The target is a response regulator from the Mycobacteriaceae with a putative antiterminator output domain, and the sequence used here may cover just one domain of the protein.

Target sequence: MSQPGIVALISRSDIDMAKGAPMALHGCDPDEAFGRLVSESQRRNMKVRDVVREMLDRLQQRSKCTGT

The site combines helix and loop surfaces. It offers hydrophobic side chains such as Ile15, Phe34, Val38 and Val48, along with the basic Arg12, Lys19, Lys47 and Arg49, the acidic Asp31, and the polar Gln42 and Asn45. Facing it is a 94-residue minibinder that makes its contacts through strands and loops.

Starting design: SERRARKAYQAVLNAVPLPPSARKKWLRAVEKAFETGSPQVFSFRTKKGVKLYVEISPGEIGGYDPLGVNPVEADASDPKKAVEAMREFFKRYQ

Here is the predicted structure of the unmutated complex.
Amino acid sequence: MSQPGIVALISRSDIDMAKGAPMALHGCDPDEAFGRLVSESQRRNMKVRDVVREMLDRLQQRSKCTGT
Amino acid sequence: SERRARKAYQAVLNAVPLPPSARKKWLRAVEKAFETGSPQVFSFRTKKGVKLYVEISPGEIGGYDPLGVNPVEADASDPKKAVEAMREFFKRYQ
């Protein structure tokens, strides 16, 4: 019996945090915020999960303006 | 392989309740995904007015609801598991 491959899932909290950026920038509701993430994924030929991960990296980056 | 993935995409398409316009988008997305090697996302509304997103990429199928709360990703090399996962996704929004 072979074990199925694990499908990587982005978490609910990851998506909720990633939506925070477009909500803050554009004043849009959460539904519109997710739609903006999807639009970016299509514009950049990236999977939605990768757009979410990139946004989380950006949001979690703190005071790195001189961080070398 | 592409051949196995195409079987999975077709099996899911046959098993889930999509309106005709979304079926057209699905078929187009499959062809573009292999042509470009890039993920293809389209949206449609259920009869209840819920907007859902489907992501088709080489070897994967994904689904998201409008809040992104319950994402689904399935390996297209396993048609039975892909059908099961996508049926569960669509079932939430009957």
């Amino acid at each position: 019996m072979s074990q199925p491959g694990i499908v990587a899932l982005i978490s609910r909290s990851d998506i909720d945090m990633a939506k925070g950026a477009p909500m803050a920038l554009h004043g849009c509701d959460p539904d519109e915020a997710f739609g903006r993430l999807v639009s970016e994924s299509q514009r950049r030929n990236m999977k939605v999960r990768d757009v979410v991960r990139e946004m989380l990296d950006r949001l979690q980056q703190r005071s790195k303006c001189t961080g070398t | 392989s592409e051949r196995r993935a195409r079987k999975a995409y077709q099996a899911v398409l046959n098993a889930v309740p999509l309106p005709p316009s979304a079926r057209k988008k699905w078929l187009r997305a499959v062809e573009k995904a292999f042509e470009t090697g890039s993920p293809q996302v389209f949206s449609f509304r259920t009869k209840k007015g819920v907007k859902l997103y489907v992501e088709i990429s080489p070897g994967e199928i994904g689904g998201y609801d409008p809040l992104g709360v319950n994402p689904v990703e399935a390996d297209a090399s396993d048609p039975k598991k892909a059908v099961e996962a996508m049926r569960e996704f669509f079932k939430r929004y009957q």

All structures and outcomes here are computed predictions, with no experiment behind them. Each variant is built on the best design so far, called the template, and is compared with it. Substitutions always refer to the binder.

The first variant, D65L + P71Y, ranks worse than the starting design. The binder's Asp65, on the third strand, only grazes target Phe34, while Pro71 sits in a loop against target Ile15. The variant cannot be placed reliably on the target, so its new contacts are unknown. Swapping a compact, rigid proline for tyrosine may disturb the loop, but the leucine could also be responsible.

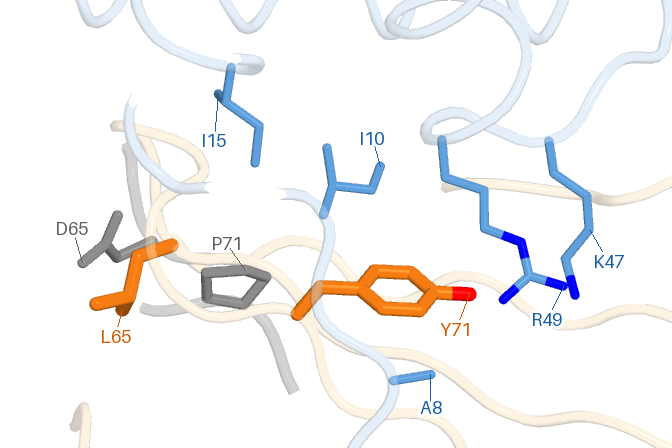
D65L + P71Y near target Ile10, Ile15 and Arg49, with old side chains in gray, new ones in orange and target residues in blue. These views use one predicted model apiece and draw its polar contacts as dashes; the text counts only contacts that most of the models share.

Y53N + E55R underperforms by a wide margin in silico. Both positions lie on the binder's second strand. Tyr53 rests on target Phe34 and Val38, and Glu55 forms a salt bridge with target Lys47 and a hydrogen bond to the backbone of Val48. No dependable complex emerges. Asparagine offers little hydrophobic surface and arginine brings a positive charge toward a lysine, so either could plausibly do the damage.

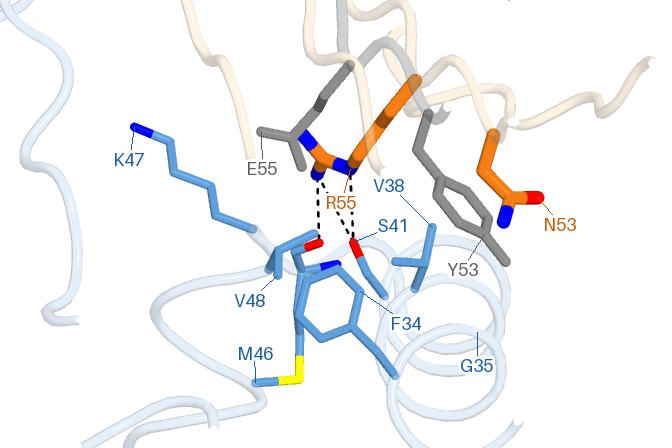
Y53N + E55R with target Phe34, Val38, Lys47 and Val48.

With L67Q + V72N, the ranking stays about level. The backbone of the binder's loop residue Leu67 hydrogen-bonds to target Lys19, whereas Gln67 only brushes Lys19 and Asp31. Val72, on the fourth strand, has no lasting contact, and Asn72 just reaches target Ile6. The binder's Glu73 also slips off target Leu9. These shifts have little net effect, and the template is unchanged.

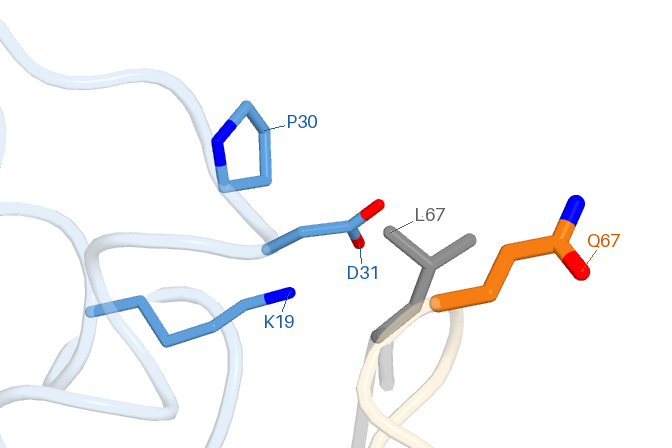
L67Q beside target Lys19, Pro30 and Asp31.

E55L + K81Q ranks far worse. Leucine can reproduce neither the salt bridge from Glu55 to target Lys47 nor its hydrogen bond to Val48, and the predicted arrangement becomes uncertain. Lys81, on the binder's third helix, has only a glancing contact with target Pro4. That makes the lost carboxylate the likelier cause, although the pair does not separate the two.

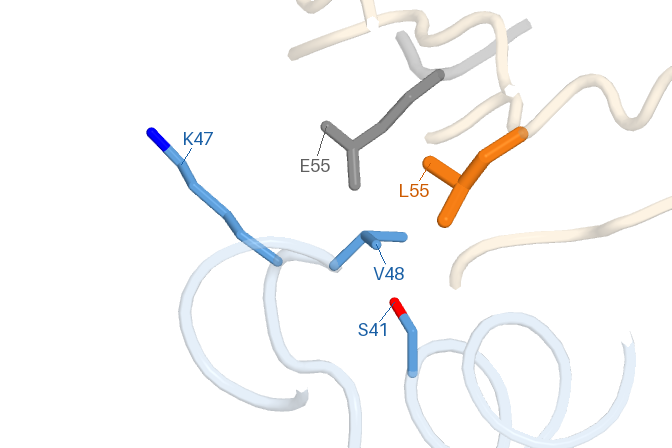
E55L with target Ser41, Lys47 and Val48.

V69T makes no real difference. Valine and threonine are branched side chains of similar size, and both lie against target Arg12 from this binder loop. Elsewhere, the binder's Val41 loses touch with target Val38. The position appears to tolerate a hydroxyl, but the substitution is not kept.

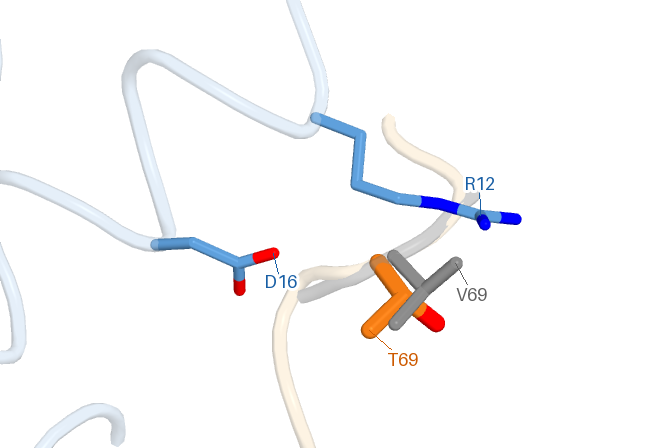
V69T next to target Arg12 and Asp16.

E60Q + Y64R falls far below the template. On the binder's third strand, Glu60 forms salt bridges with target Lys47 and Arg49, while Tyr64 nestles against target Phe34 and Val48. The variant neutralizes the acid and puts a charge where the ring met hydrophobic surface. Both look like poor chemical matches, but with no trustworthy model of the complex, their shares of the loss are unknown.

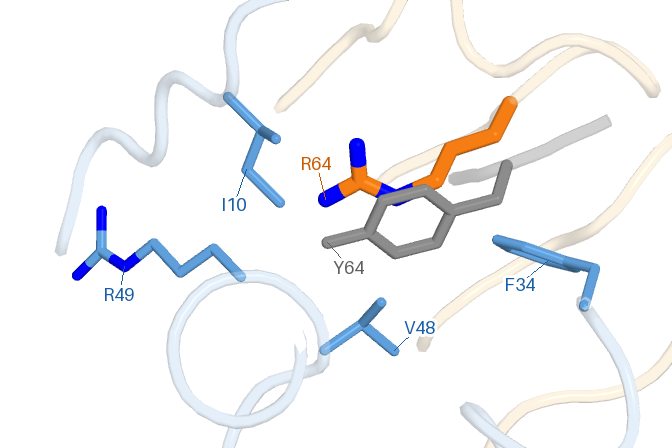
Y64R among target Ile10, Phe34, Val48 and Arg49.

Y53S + Y64I also ranks much worse. It removes both binder tyrosines that flank target Phe34, and the binder no longer settles into a credible position. Serine is probably too small to cover target Val38, and isoleucine, though hydrophobic, lacks the reach and flat face of a ring. The result suggests that at least one of these aromatic side chains matters.

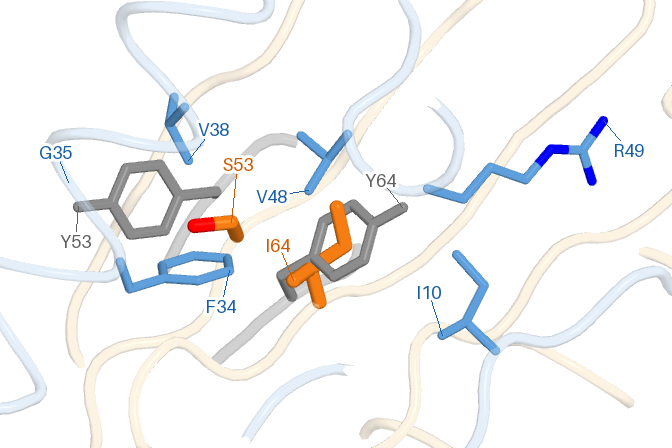
Y53S + Y64I around target Phe34, Val38 and Val48.

R4A + P66A performs about as well as the template. Position 4, on the binder's first helix, makes no steady contact as either residue. In the loop after the third strand, Pro66 skims target Asp31 and Phe34, and Ala66 does the same. The proline's rigidity seems dispensable, but neither substitution is carried forward.

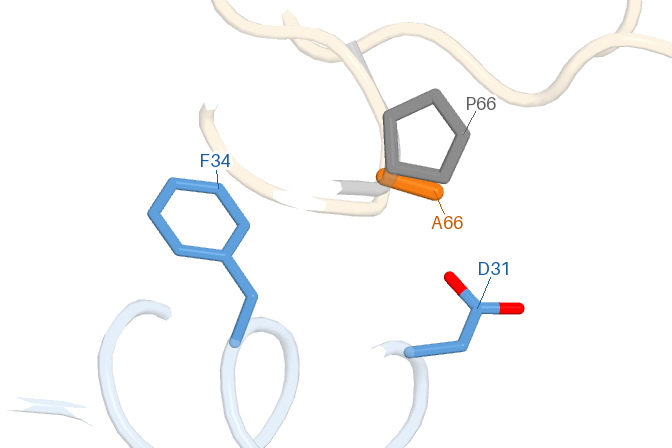
P66A near target Asp31 and Phe34.

L67G outperforms the template in silico. Gly67 keeps the backbone hydrogen bond that Leu67 made to target Lys19 and adds one to target Asp31. With no side chain, glycine can adopt backbone angles that other residues find costly, which may let the loop fit more closely against this charged patch. This variant becomes the template.

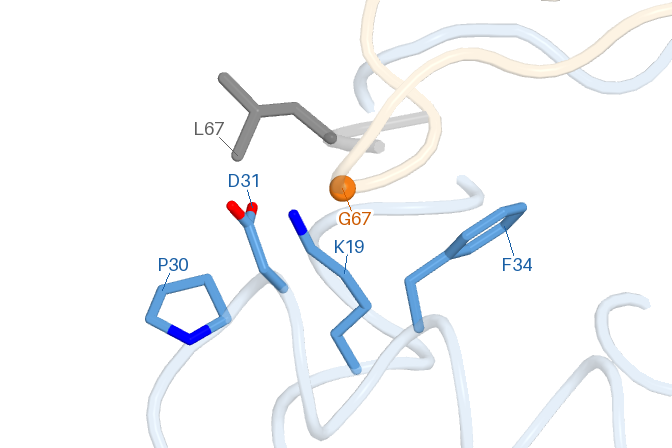
L67G with target Lys19, Pro30, Asp31 and Phe34.

K24R leaves the ranking essentially where it was. The position is on the binder's second helix, and neither lysine nor arginine engages the target in a sustained way. Exchanging one positive side chain for another away from the interface would be expected to do little. Lys24 stays.

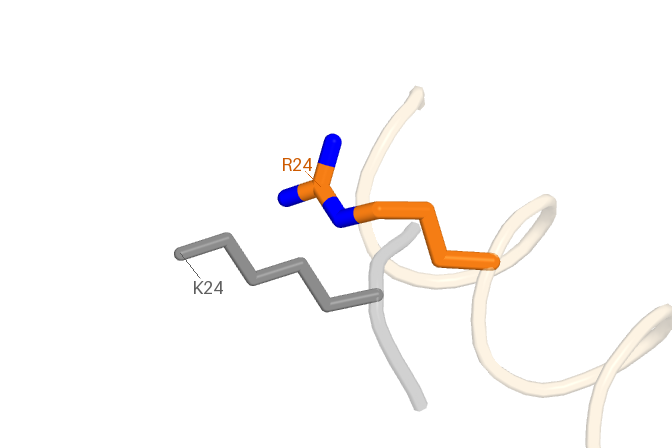
K24R, with no target residue close enough to be drawn.

E73R ranks worse. Glu73, on the binder's fourth strand, leans on target Leu9 and forms a salt bridge with target Arg49. Arg73 still touches Arg49, but now places like charges side by side. The effect spreads, as the binder's Glu55 loses its salt bridge to target Lys47 and Ser57 loses its hydrogen bond to the same lysine. Repulsion probably unsettles this whole polar network, so the glutamate is retained.

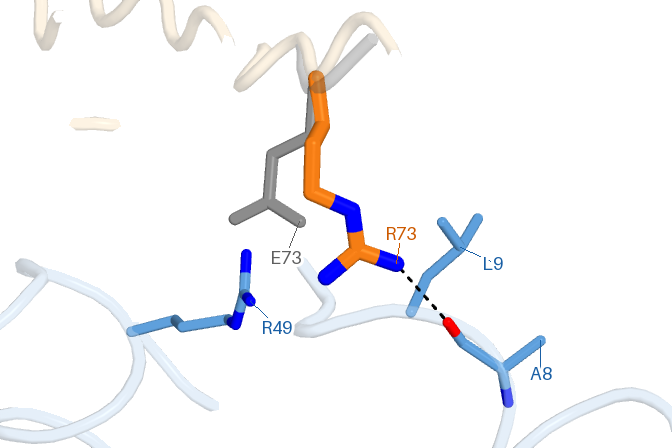
E73R beside target Ala8, Leu9 and Arg49.

For A11L, the outcome is a near tie. Neither alanine nor the bulkier leucine reaches the target consistently from this spot on the binder's first helix. The added hydrophobic surface has no partner across the interface, and the template stays as it is.

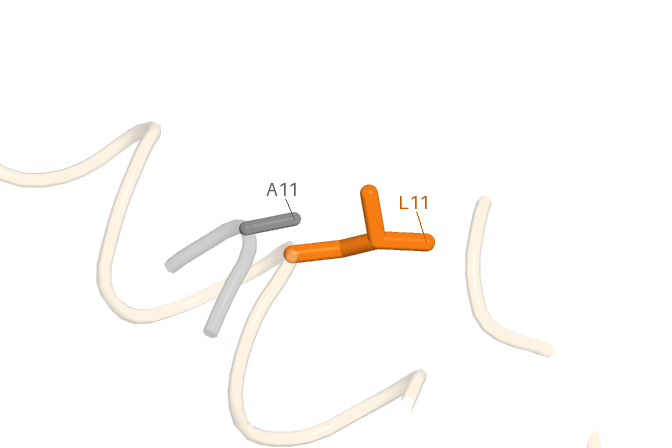
A11L, which has no target residue near enough to show.

P66I + V69T ranks better. Where Pro66 made only slight contact with target Asp31, Ile66 sits firmly against it, and Thr69 keeps the valine's contact with target Arg12. The binder's Pro39 gains a backbone hydrogen bond to target Gln42, while Gly67 gives up its bond to Asp31. Fuller packing at position 66 is a plausible explanation, since V69T alone was neutral. That comparison used an earlier template, however, so the gain belongs to the pair, and both are carried forward.

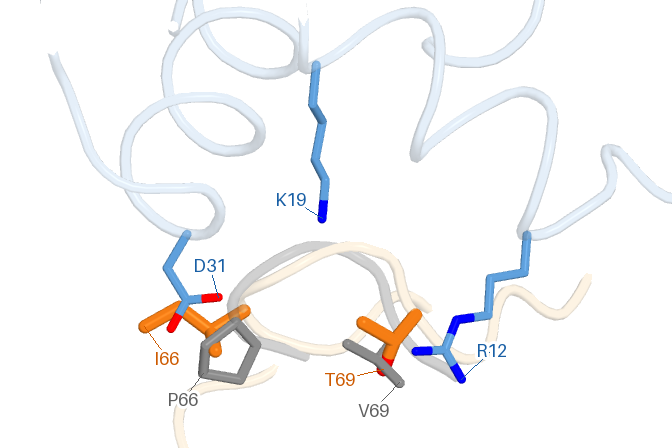
P66I + V69T with target Arg12, Lys19 and Asp31.

G67L, which restores the starting residue, underperforms badly. Leu67 preserves the backbone hydrogen bond to target Lys19 and even adds contact with target Pro30 and Asp31, so the contacts alone do not explain the drop. A side chain here may strain or crowd the loop, especially with isoleucine now next door. Glycine has ranked above leucine in both settings, and it remains in the template.

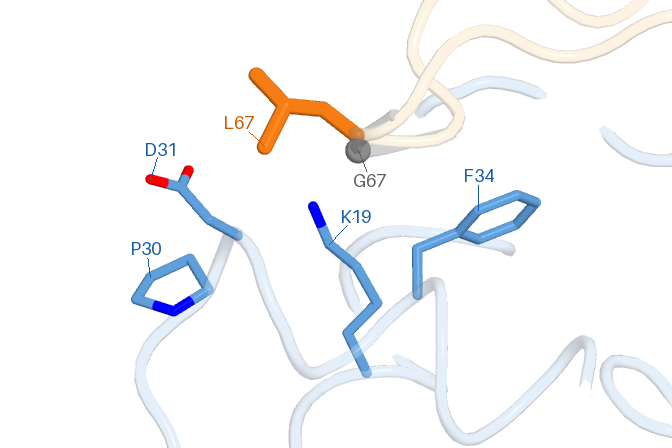
G67L against target Lys19, Pro30, Asp31 and Phe34.

E55D comes out roughly even. The shorter Asp55 holds on to the hydrogen bond with the backbone of target Val48, but loses the glutamate's packing and salt bridge with Lys47. Nearby, the binder's Ser57 moves against Lys47 and its Val41 trades target Val38 for Val48. Binder Ser38 loses contact with target Asn45, and binder Pro39 loses its hydrogen bond to target Gln42. Set beside the leucine and arginine variants, this hints that accepting the Val48 hydrogen bond matters more than the salt bridge. The template keeps Glu55.

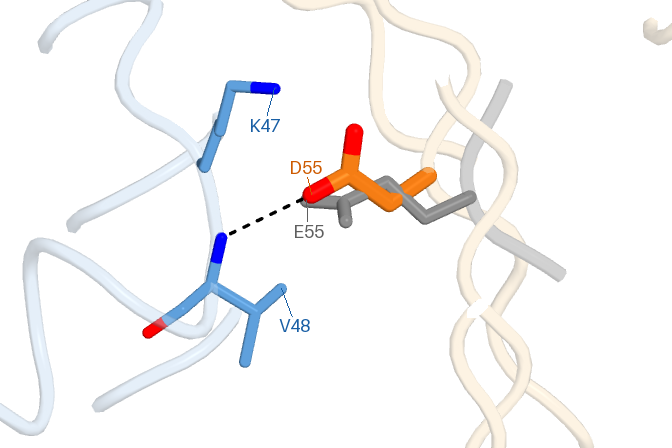
E55D with target Lys47 and Val48.

G68Y ranks far below the template. The binder's loop residue Gly68 lies just within reach of target Ile15 and Phe34, and with tyrosine there, the complex cannot be modelled with confidence. An aromatic ring might seem suited to such neighbors, but there may be no room for it, or the loop may depend on glycine's flexibility.

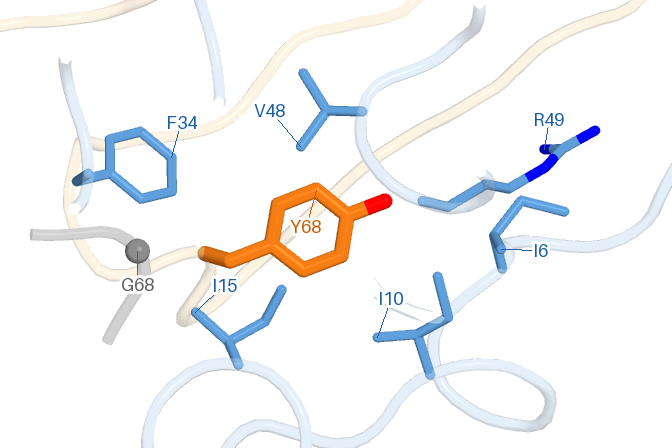
G68Y among target Ile10, Ile15, Phe34 and Val48.

A11L + S38T outperforms the template and is kept. Leu11 still has no steady contact with the target, and Thr38, in a binder loop, rests on target Asn45 just as serine did. Threonine's extra methyl group may improve that fit or steady the loop, but the contacts show no clear cause. A11L alone was neutral on an earlier template and S38T is never tried alone, so neither can take sole credit.

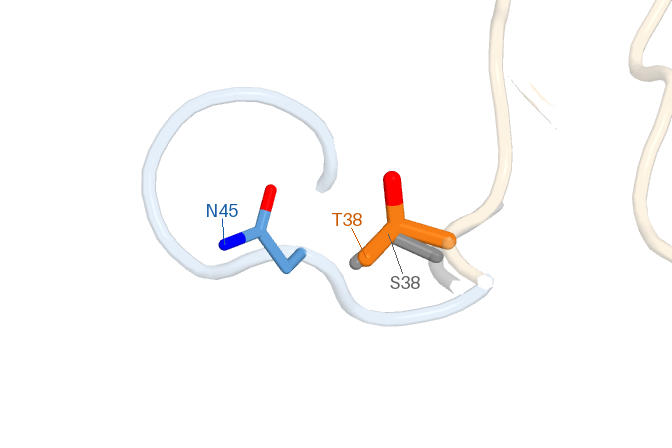
S38T next to target Asn45.

That last variant is the best design overall. It carries A11L + S38T + P66I + L67G + V69T, ranks far better than the start, and has a confidently predicted interface.

Final design: SERRARKAYQLVLNAVPLPPSARKKWLRAVEKAFETGTPQVFSFRTKKGVKLYVEISPGEIGGYDIGGTNPVEADASDPKKAVEAMREFFKRYQ

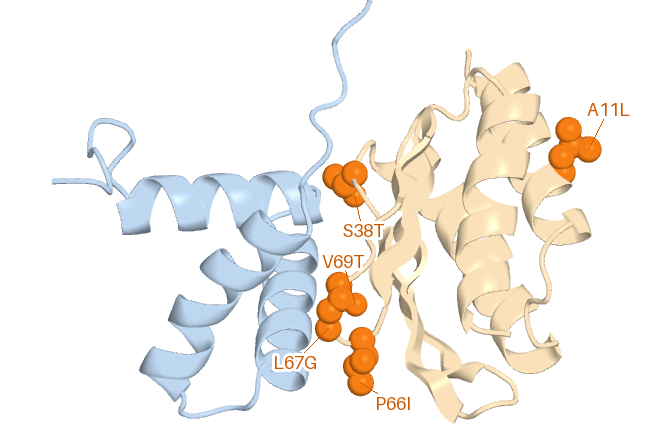
The final complex, with the target in pale blue, the binder in pale orange and side chains that differ from the start as orange spheres.

For this target, the predictions favor a binder with an aromatic center and acidic residues beside it. Binder Tyr53 and Tyr64 cover the target's hydrophobic patch of Ile15, Phe34, Val38 and Val48, although their individual contributions are not isolated. Binder Glu55, Glu60 and Glu73 meet target Lys47 and Arg49, supported by a hydrogen bond from Ser57. Position 55 also reaches the target backbone at Val48, and aspartate serves about as well there.

Around that center, the best-ranked design uses small or branched residues. Binder Pro39 and Val41 make backbone hydrogen bonds to target Gln42, and Thr38 lies against target Asn45. In the loop after the third strand, binder Ile66 meets target Asp31, Thr69 meets Arg12 and Pro71 meets Ile15. Glycine is favored at positions 67 and 68, with the backbone of the former bonding to target Lys19.

The modelled outcomes argue against positive charge near target Lys47 and Arg49, against giving up the binder's interface tyrosines or acids, and against bulky side chains in place of those loop glycines. Substitutions on the binder's helices, away from the target, show no benefit on their own.